# Reshaping a helical minibinder against an MGMT family protein

The target, an MGMT family protein: MSLEPLERRNCTVVPAKPPKHKAARGRKSWRQKLAAAKAKPDLPKRWFCEKAGQMFVVPSPDEVEQIICRVPRGRLITMQQIGGMLCRMHKVDVACPMTTGIMAWLIAHAAEEAAGEGAKRVPPWWRVLKTGAQLNPRYPGNGRTQQEKLEAEGHRIVARGKTLRVADYESALVKSPVP

The starting design, a 94-residue minibinder: NSVLEKFKLLTSSLPKDVKQDLLFKFMDETDDELFEEGEEILEAYFSGKISDEEFKKKVKEIYEKFLEKYVDFIKKYKEEAIKEYKARKKYLKQ

Predicted starting complex, target first:
Amino acid sequence: MSLEPLERRNCTVVPAKPPKHKAARGRKSWRQKLAAAKAKPDLPKRWFCEKAGQMFVVPSPDEVEQIICRVPRGRLITMQQIGGMLCRMHKVDVACPMTTGIMAWLIAHAAEEAAGEGAKRVPPWWRVLKTGAQLNPRYPGNGRTQQEKLEAEGHRIVARGKTLRVADYESALVKSPVP
Amino acid sequence: NSVLEKFKLLTSSLPKDVKQDLLFKFMDETDDELFEEGEEILEAYFSGKISDEEFKKKVKEIYEKFLEKYVDFIKKYKEEAIKEYKARKKYLKQ
């Protein structure tokens, strides 16, 4: 069973030029940081970790962004699902969760920055969840913005201890390609 | 037995998705320190301050640093992760 793209790919956040507002001295804007990350030609990178006996991939920011962009309105994706997709795409045992998670975080902040400056289509970063469908307080708005966007798409957010989660999230998860 | 041997014994028969699920859960639980170190390494790499080989080395070193904690985590959560995988596999077949 082949998997076709779920949505069009025209939601990529790529700054054509630096933001019109001057960056603070010594600090890059989120979109500048994402552009620098996308400019690295050596990603994705695969290697064998002998101590773990595992093949690893560090993904490219572009492929993480493309996965996020394909999550349609009303659907959700977990970081574990992104990692699993990367493992299948690259035929490896592990997609590095540290680097994958940081790339998703950078994409989320760059997307919200672009939206705040008038961009109409951005990667739907709010649909990306942590383990157990937890909202991610490192994403823009410390959880509040993500909650508001998810509620606008029909999801119910509940508290579980100190974390916020999407209730009944399993039926809303995207169906990933399974080899 | 070394930490690596225990890790291999615990994980050798697990499906890739279960291994990935356990790793992501572990990273979520150790998240703050790991995120700060990882962000620093990625920023250095993206800005060109470290080479591809130094980046690879640093990512490997962080994983190995946390490996002992990860073995203990696997022992604790392995059965739950397998149960979640079986439930997820059922949904994917629909």

The binder's second helix ran along the target from a patch around M79, G83 and P97, past T131 and R138, to I102, W105 and L43. Its third helix lay against the target strands carrying W47, F56 and V58, while its first reached the target's K51–A52 loop.

Every structure and outcome here was computed, and none was measured. Each mutant was made from, and compared with, the best design so far, called the reference. Substitutions always refer to the binder.

## K16Y, L42F and F55L

Predicted binding was reduced by K16Y, L42F and F55L together. In helix 2, Y16 lost the lysine's hydrogen bond to the backbone of target V92 and found no lasting replacement. Binder F42 kept target T99 but traded I102 for V58, which the smaller L55 in helix 3 no longer reached. The whole binder also shifted, so no single substitution could be blamed. The starting design remained the reference.

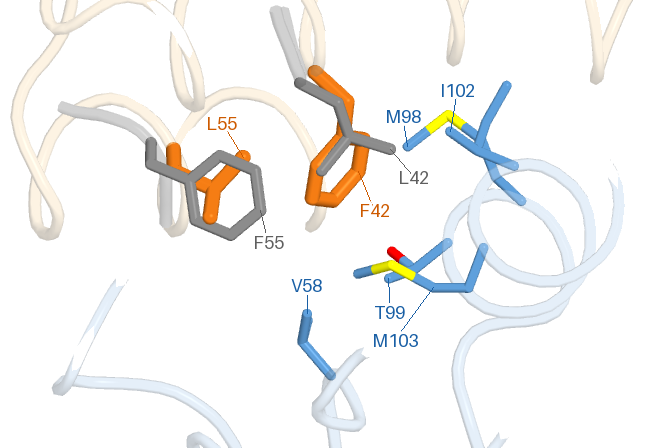
L42F and F55L near target V58, T99 and I102, with old side chains in gray, new ones in orange and target residues in blue. Dashes in these pictures mark polar contacts in a single prediction; a bond that most other predictions lack is treated as absent in the text.

## F35I

The F35I mutant underperformed in silico and was dropped. From helix 2, the phenylalanine had rested against target I102, W105 and R138, whereas isoleucine reached only R138. A short, branched side chain probably could not span this surface as the flat ring had.

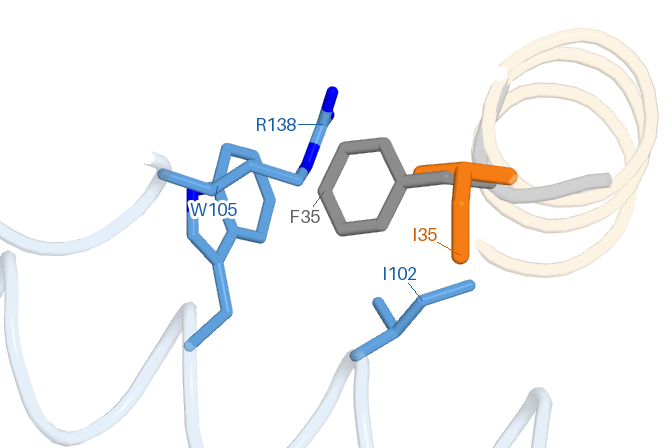
F35I beside target I102, W105 and R138.

## K25R, D28K, F55D and V59A

Combining K25R, D28K, F55D and V59A sharply reduced predicted binding, and the mutant could not be placed reliably on the target. In the reference, binder K25 had touched target T131, while binder D28 lay against target K130 and hydrogen-bonded to T131. Reversing that aspartate's charge may have repelled K130. In helix 3, F55D and V59A removed nonpolar bulk that had covered target V58, W47 and M98, another plausible cost. None was kept.

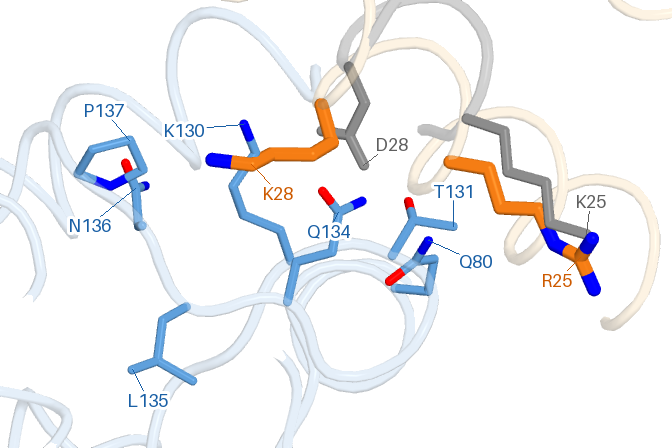
D28K and K25R, laid onto the reference pose, near target K130, T131 and Q134.

## K16P, F24V, M27L and F46K

The set K16P, F24V, M27L and F46K was predicted to be very harmful and was discarded. No dependable pose emerged, leaving only the old helix 2 contacts as clues. Binder F24 had covered target M79, Q80, G83 and P97, with binder M27 also on P97, and shorter side chains may have left a gap. Binder F46 had leaned on target A37, K40 and L43, a surface perhaps less suited to lysine. Proline at position 16 could also have disturbed the helix.

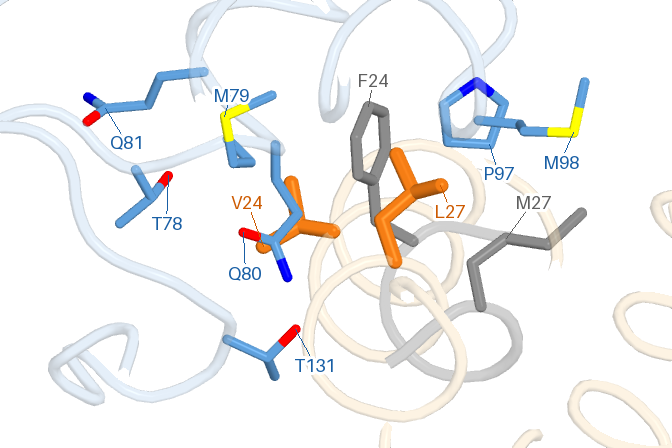
F24V and M27L, laid onto the reference pose, near target M79, Q80 and P97.

## K8A, F35M and L42E

With K8A, F35M and L42E, predicted binding was greatly reduced, so the reference stood. In helix 1, K8 had only grazed target E50, K51 and G53, and alanine made no stable contact. Binder M35 lost target W105 and merely brushed I102 and R138. Binder E42 kept target I102 but lost T99. Losing the ring and setting a charge against a nonpolar side chain were both likely liabilities.

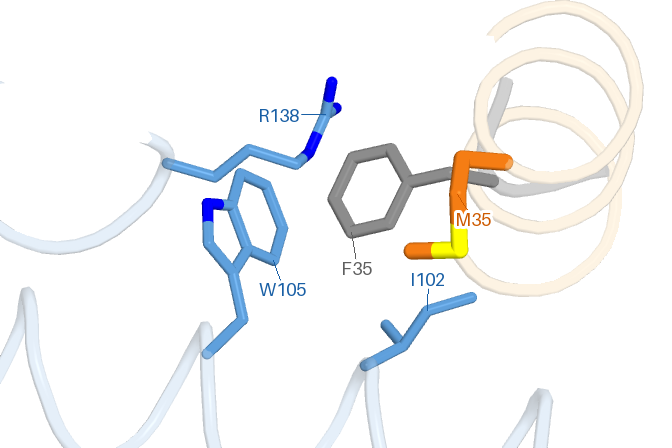
F35M beside target I102, W105 and R138.

## F55L

On its own, F55L was predicted to be harmful and was not adopted. The helix 3 phenylalanine had sat against target V58, while leucine only skimmed target L43. In this background, the lost reach to V58 seemed the likeliest cost.

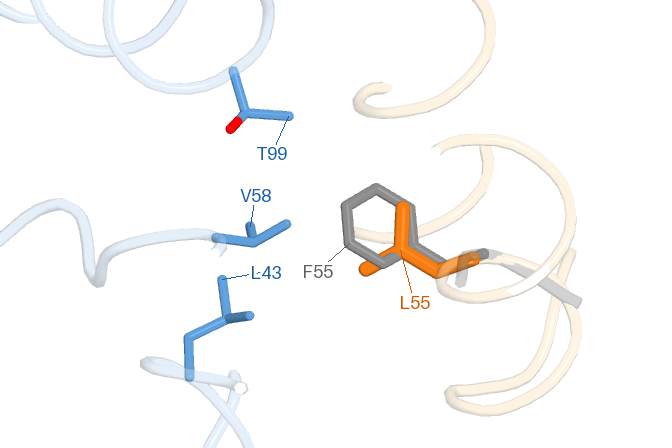
F55L with target L43, V58 and T99.

## F7W, F35I, L42H and Y63I

The mutant carrying F7W, F35I, L42H and Y63I underperformed badly in silico and was set aside. Binder W7 kept the contacts with target A52 and Q54, and binder H42 kept target T99 and I102, even adding a hydrogen bond to T99. However, binder I35 again lost target I102 and W105. Binder I63 met target W47, giving up the tyrosine's contacts with A52 and F56 and its hydrogen bond to Q54. The missing rings may have outweighed any gains.

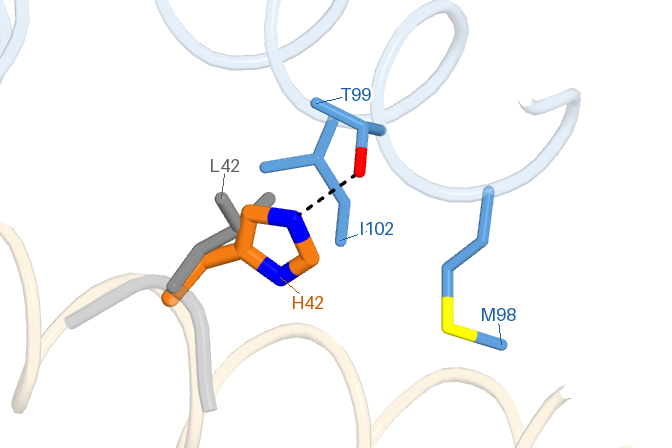
L42H among target M98, T99 and I102.

## Y45A, V59R and K60R

Y45A, V59R and K60R strongly reduced predicted binding and were not retained. Binder Y45 had lain on target K40 and L43, but alanine scarcely reached K40. Binder V59 had nestled against target W47 and M98, with binder K60 also on W47. The new R59 only grazed W47, and R60 only grazed target K51. A long, charged side chain probably fitted poorly in the valine's nonpolar niche, though it was not tested alone.

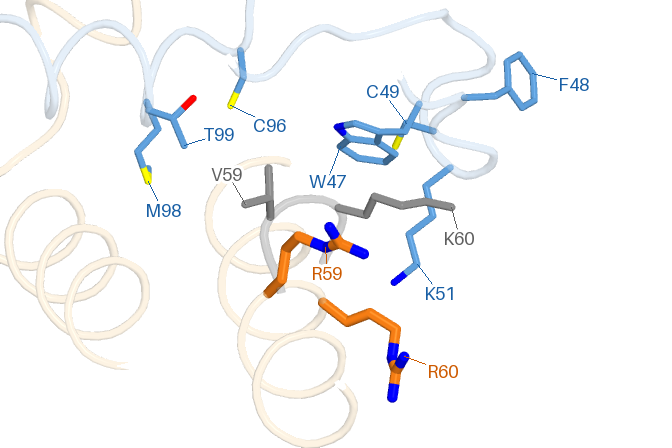
V59R and K60R near target W47, K51 and M98.

## K16F

Predicted binding was improved by K16F, which became the reference. The lysine's hydrogen bond to the backbone of target V92 gave way to a ring lying on target G84 and C87. Glycine leaves a helix surface exposed, and a flat hydrophobic group may have covered it well. Tyrosine had not settled there earlier, perhaps because of its hydroxyl or the accompanying substitutions and shifted pose.

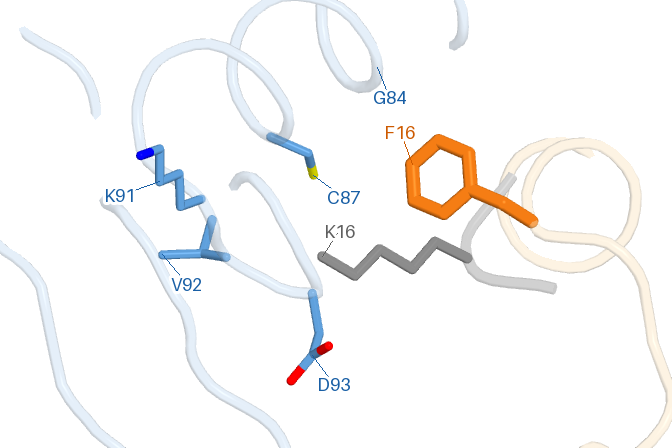
K16F near target G84, C87 and V92.

## L9E, K19R and L67F

Adding L9E, K19R and L67F gave a mutant that outperformed the reference in silico, and all three were carried forward. Binder position 9 stayed off the target, and binder R19 just reached target Q54. In helix 3, F67 met target K51 and A52, as leucine had. The broader ring may have covered that loop better, but the contacts changed too little to explain the gain.

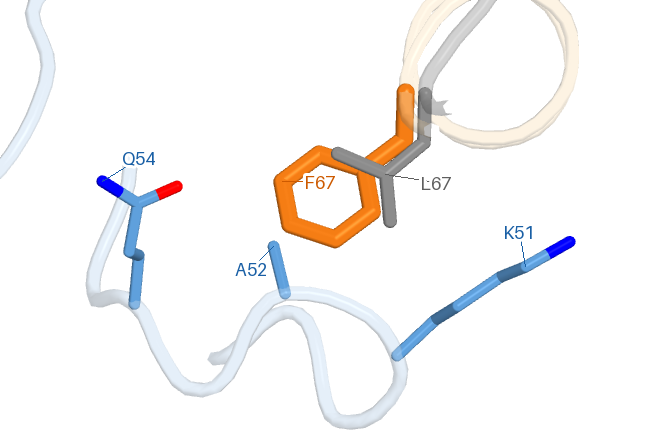
L67F beside target K51, A52 and Q54.

## L34I, K60R and R88K

L34I, K60R and R88K left predicted binding essentially unchanged, and the reference was kept. Binder I34 sat more firmly on target M98. Binder R60 lost the salt bridge to target E50 and most of its contact with W47. Binder K88 let go of target L173 and only brushed E170. Gains and losses may have cancelled, or each may have mattered little.

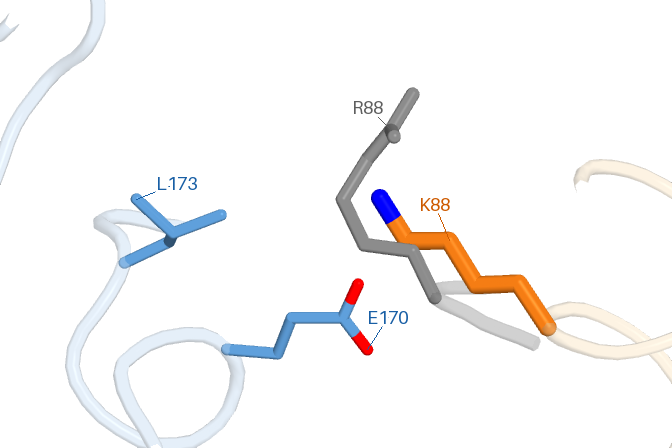
The binder's R88K near target E170 and L173.

## L34F

L34F was predicted to be harmless but brought no clear benefit, and it was not kept. The helix 2 phenylalanine rested on target M98, which leucine had hardly reached. As with isoleucine, closer contact here apparently added little.

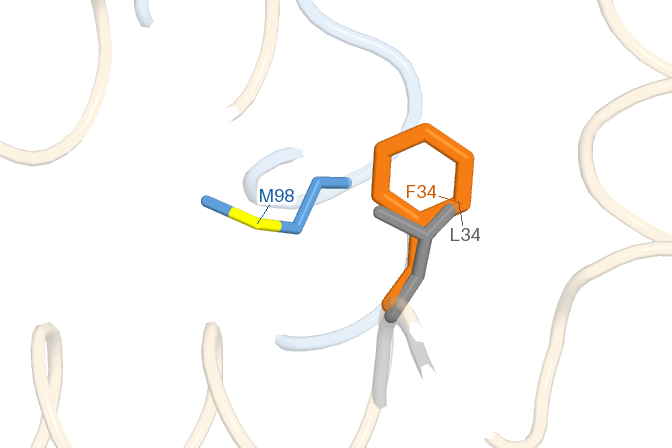
L34F beside target M98.

## F67K

Predicted binding was sharply reduced by F67K, so phenylalanine stayed. The ring had covered target K51 and A52, whereas lysine found no steady partner and may have been repelled by K51. The effects spread: binder F7 and Y63 lost their interactions with target Q54, and binder K60 lost its salt bridge to target E50. Since both leucine and phenylalanine had engaged this loop, a nonpolar side chain seemed important for holding it.

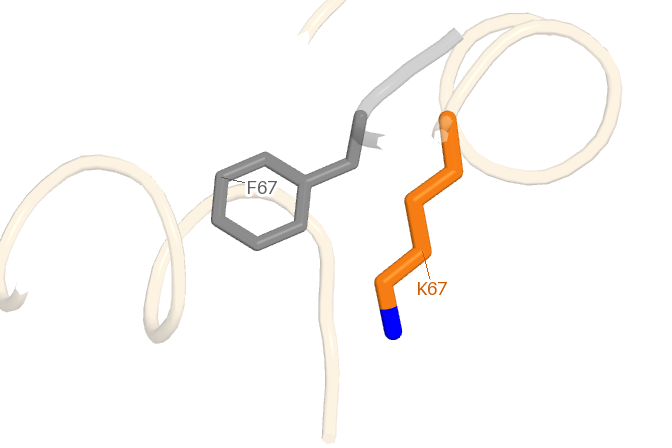
F67K, with the reference binder laid onto the mutant's pose.

## T11I, T30N, E37K and F55L

The combination T11I, T30N, E37K and F55L was predicted to be helpful and became the reference. Binder I11 newly grazed target Q54, while positions 30 and 37 still made no lasting contact. Binder L55 touched target L43 and V58 only lightly, in place of the ring's firmer hold on V58. Nearby, binder D52 gained contact with target K45, and binder E53 formed a salt bridge to it. Because F55L alone had underperformed earlier, its companions or the changed background may have compensated. The contacts did not reveal which.

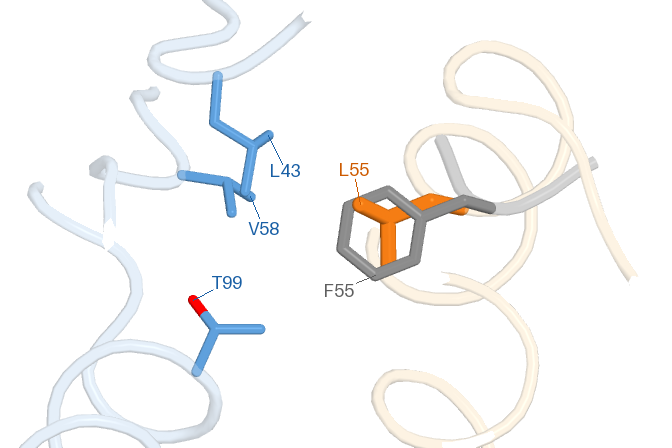
F55L near target L43, V58 and T99.

## Y45V, D52N and Y63L

Y45V, D52N and Y63L together underperformed by a wide margin in silico, leaving the reference in place. Binder V45 kept target K40 but lost L43. D52N removed a negative charge close to target D42, but also the salt bridge to target K45. Binder L63 touched target C49 rather than F56. Any relief from charge repulsion was probably outweighed by the lost ion pairing or aromatic contacts.

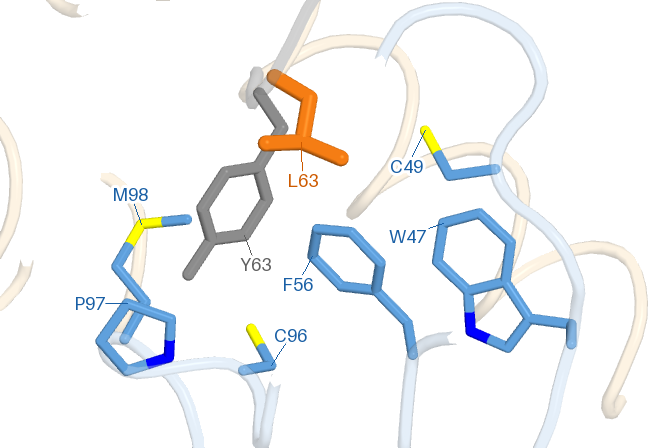
Y63L near target W47, C49 and F56.

## The final design

The best design carried L9E, T11I, K16F, K19R, T30N, E37K, F55L and L67F. It far outperformed the starting design in silico, and its interface was predicted with confidence.

Its sequence: NSVLEKFKELISSLPFDVRQDLLFKFMDENDDELFEKGEEILEAYFSGKISDEELKKKVKEIYEKFFEKYVDFIKKYKEEAIKEYKARKKYLKQ

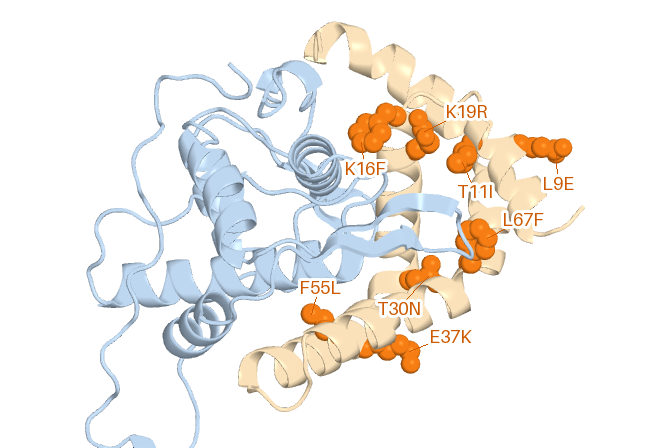
The final complex, with the target in pale blue, the binder in pale orange and side chains that differ from the start as orange spheres.

## What this target wants from a binder

The predictions favored aromatic rings spread along the interface. Single substitutions gave the clearest support to binder F16 on target G84 and C87, binder F35 across target I102, W105 and R138, and binder F67 on target K51 and A52. Combined substitutions suggested, less directly, keeping rings at binder F24, Y45, F46 and Y63, and aliphatic side chains at L42 and V59.

Around these, the favored models placed acidic residues by the target's basic ones. Binder D28 lay against target K130 and hydrogen-bonded to T131, binder D31 and D32 paired with target R138, and binder D52 and E53 paired with target K45.

Binder position 34 accepted several hydrophobic side chains, while leucine at 55 was unfavorable alone but acceptable in a later combination. Above all, the predictions argued against shrinking the ring at 35 or placing lysine at 67 and, more tentatively, against charging the nonpolar contacts at 42, 46, 55 and 59 or reversing the charge at 28.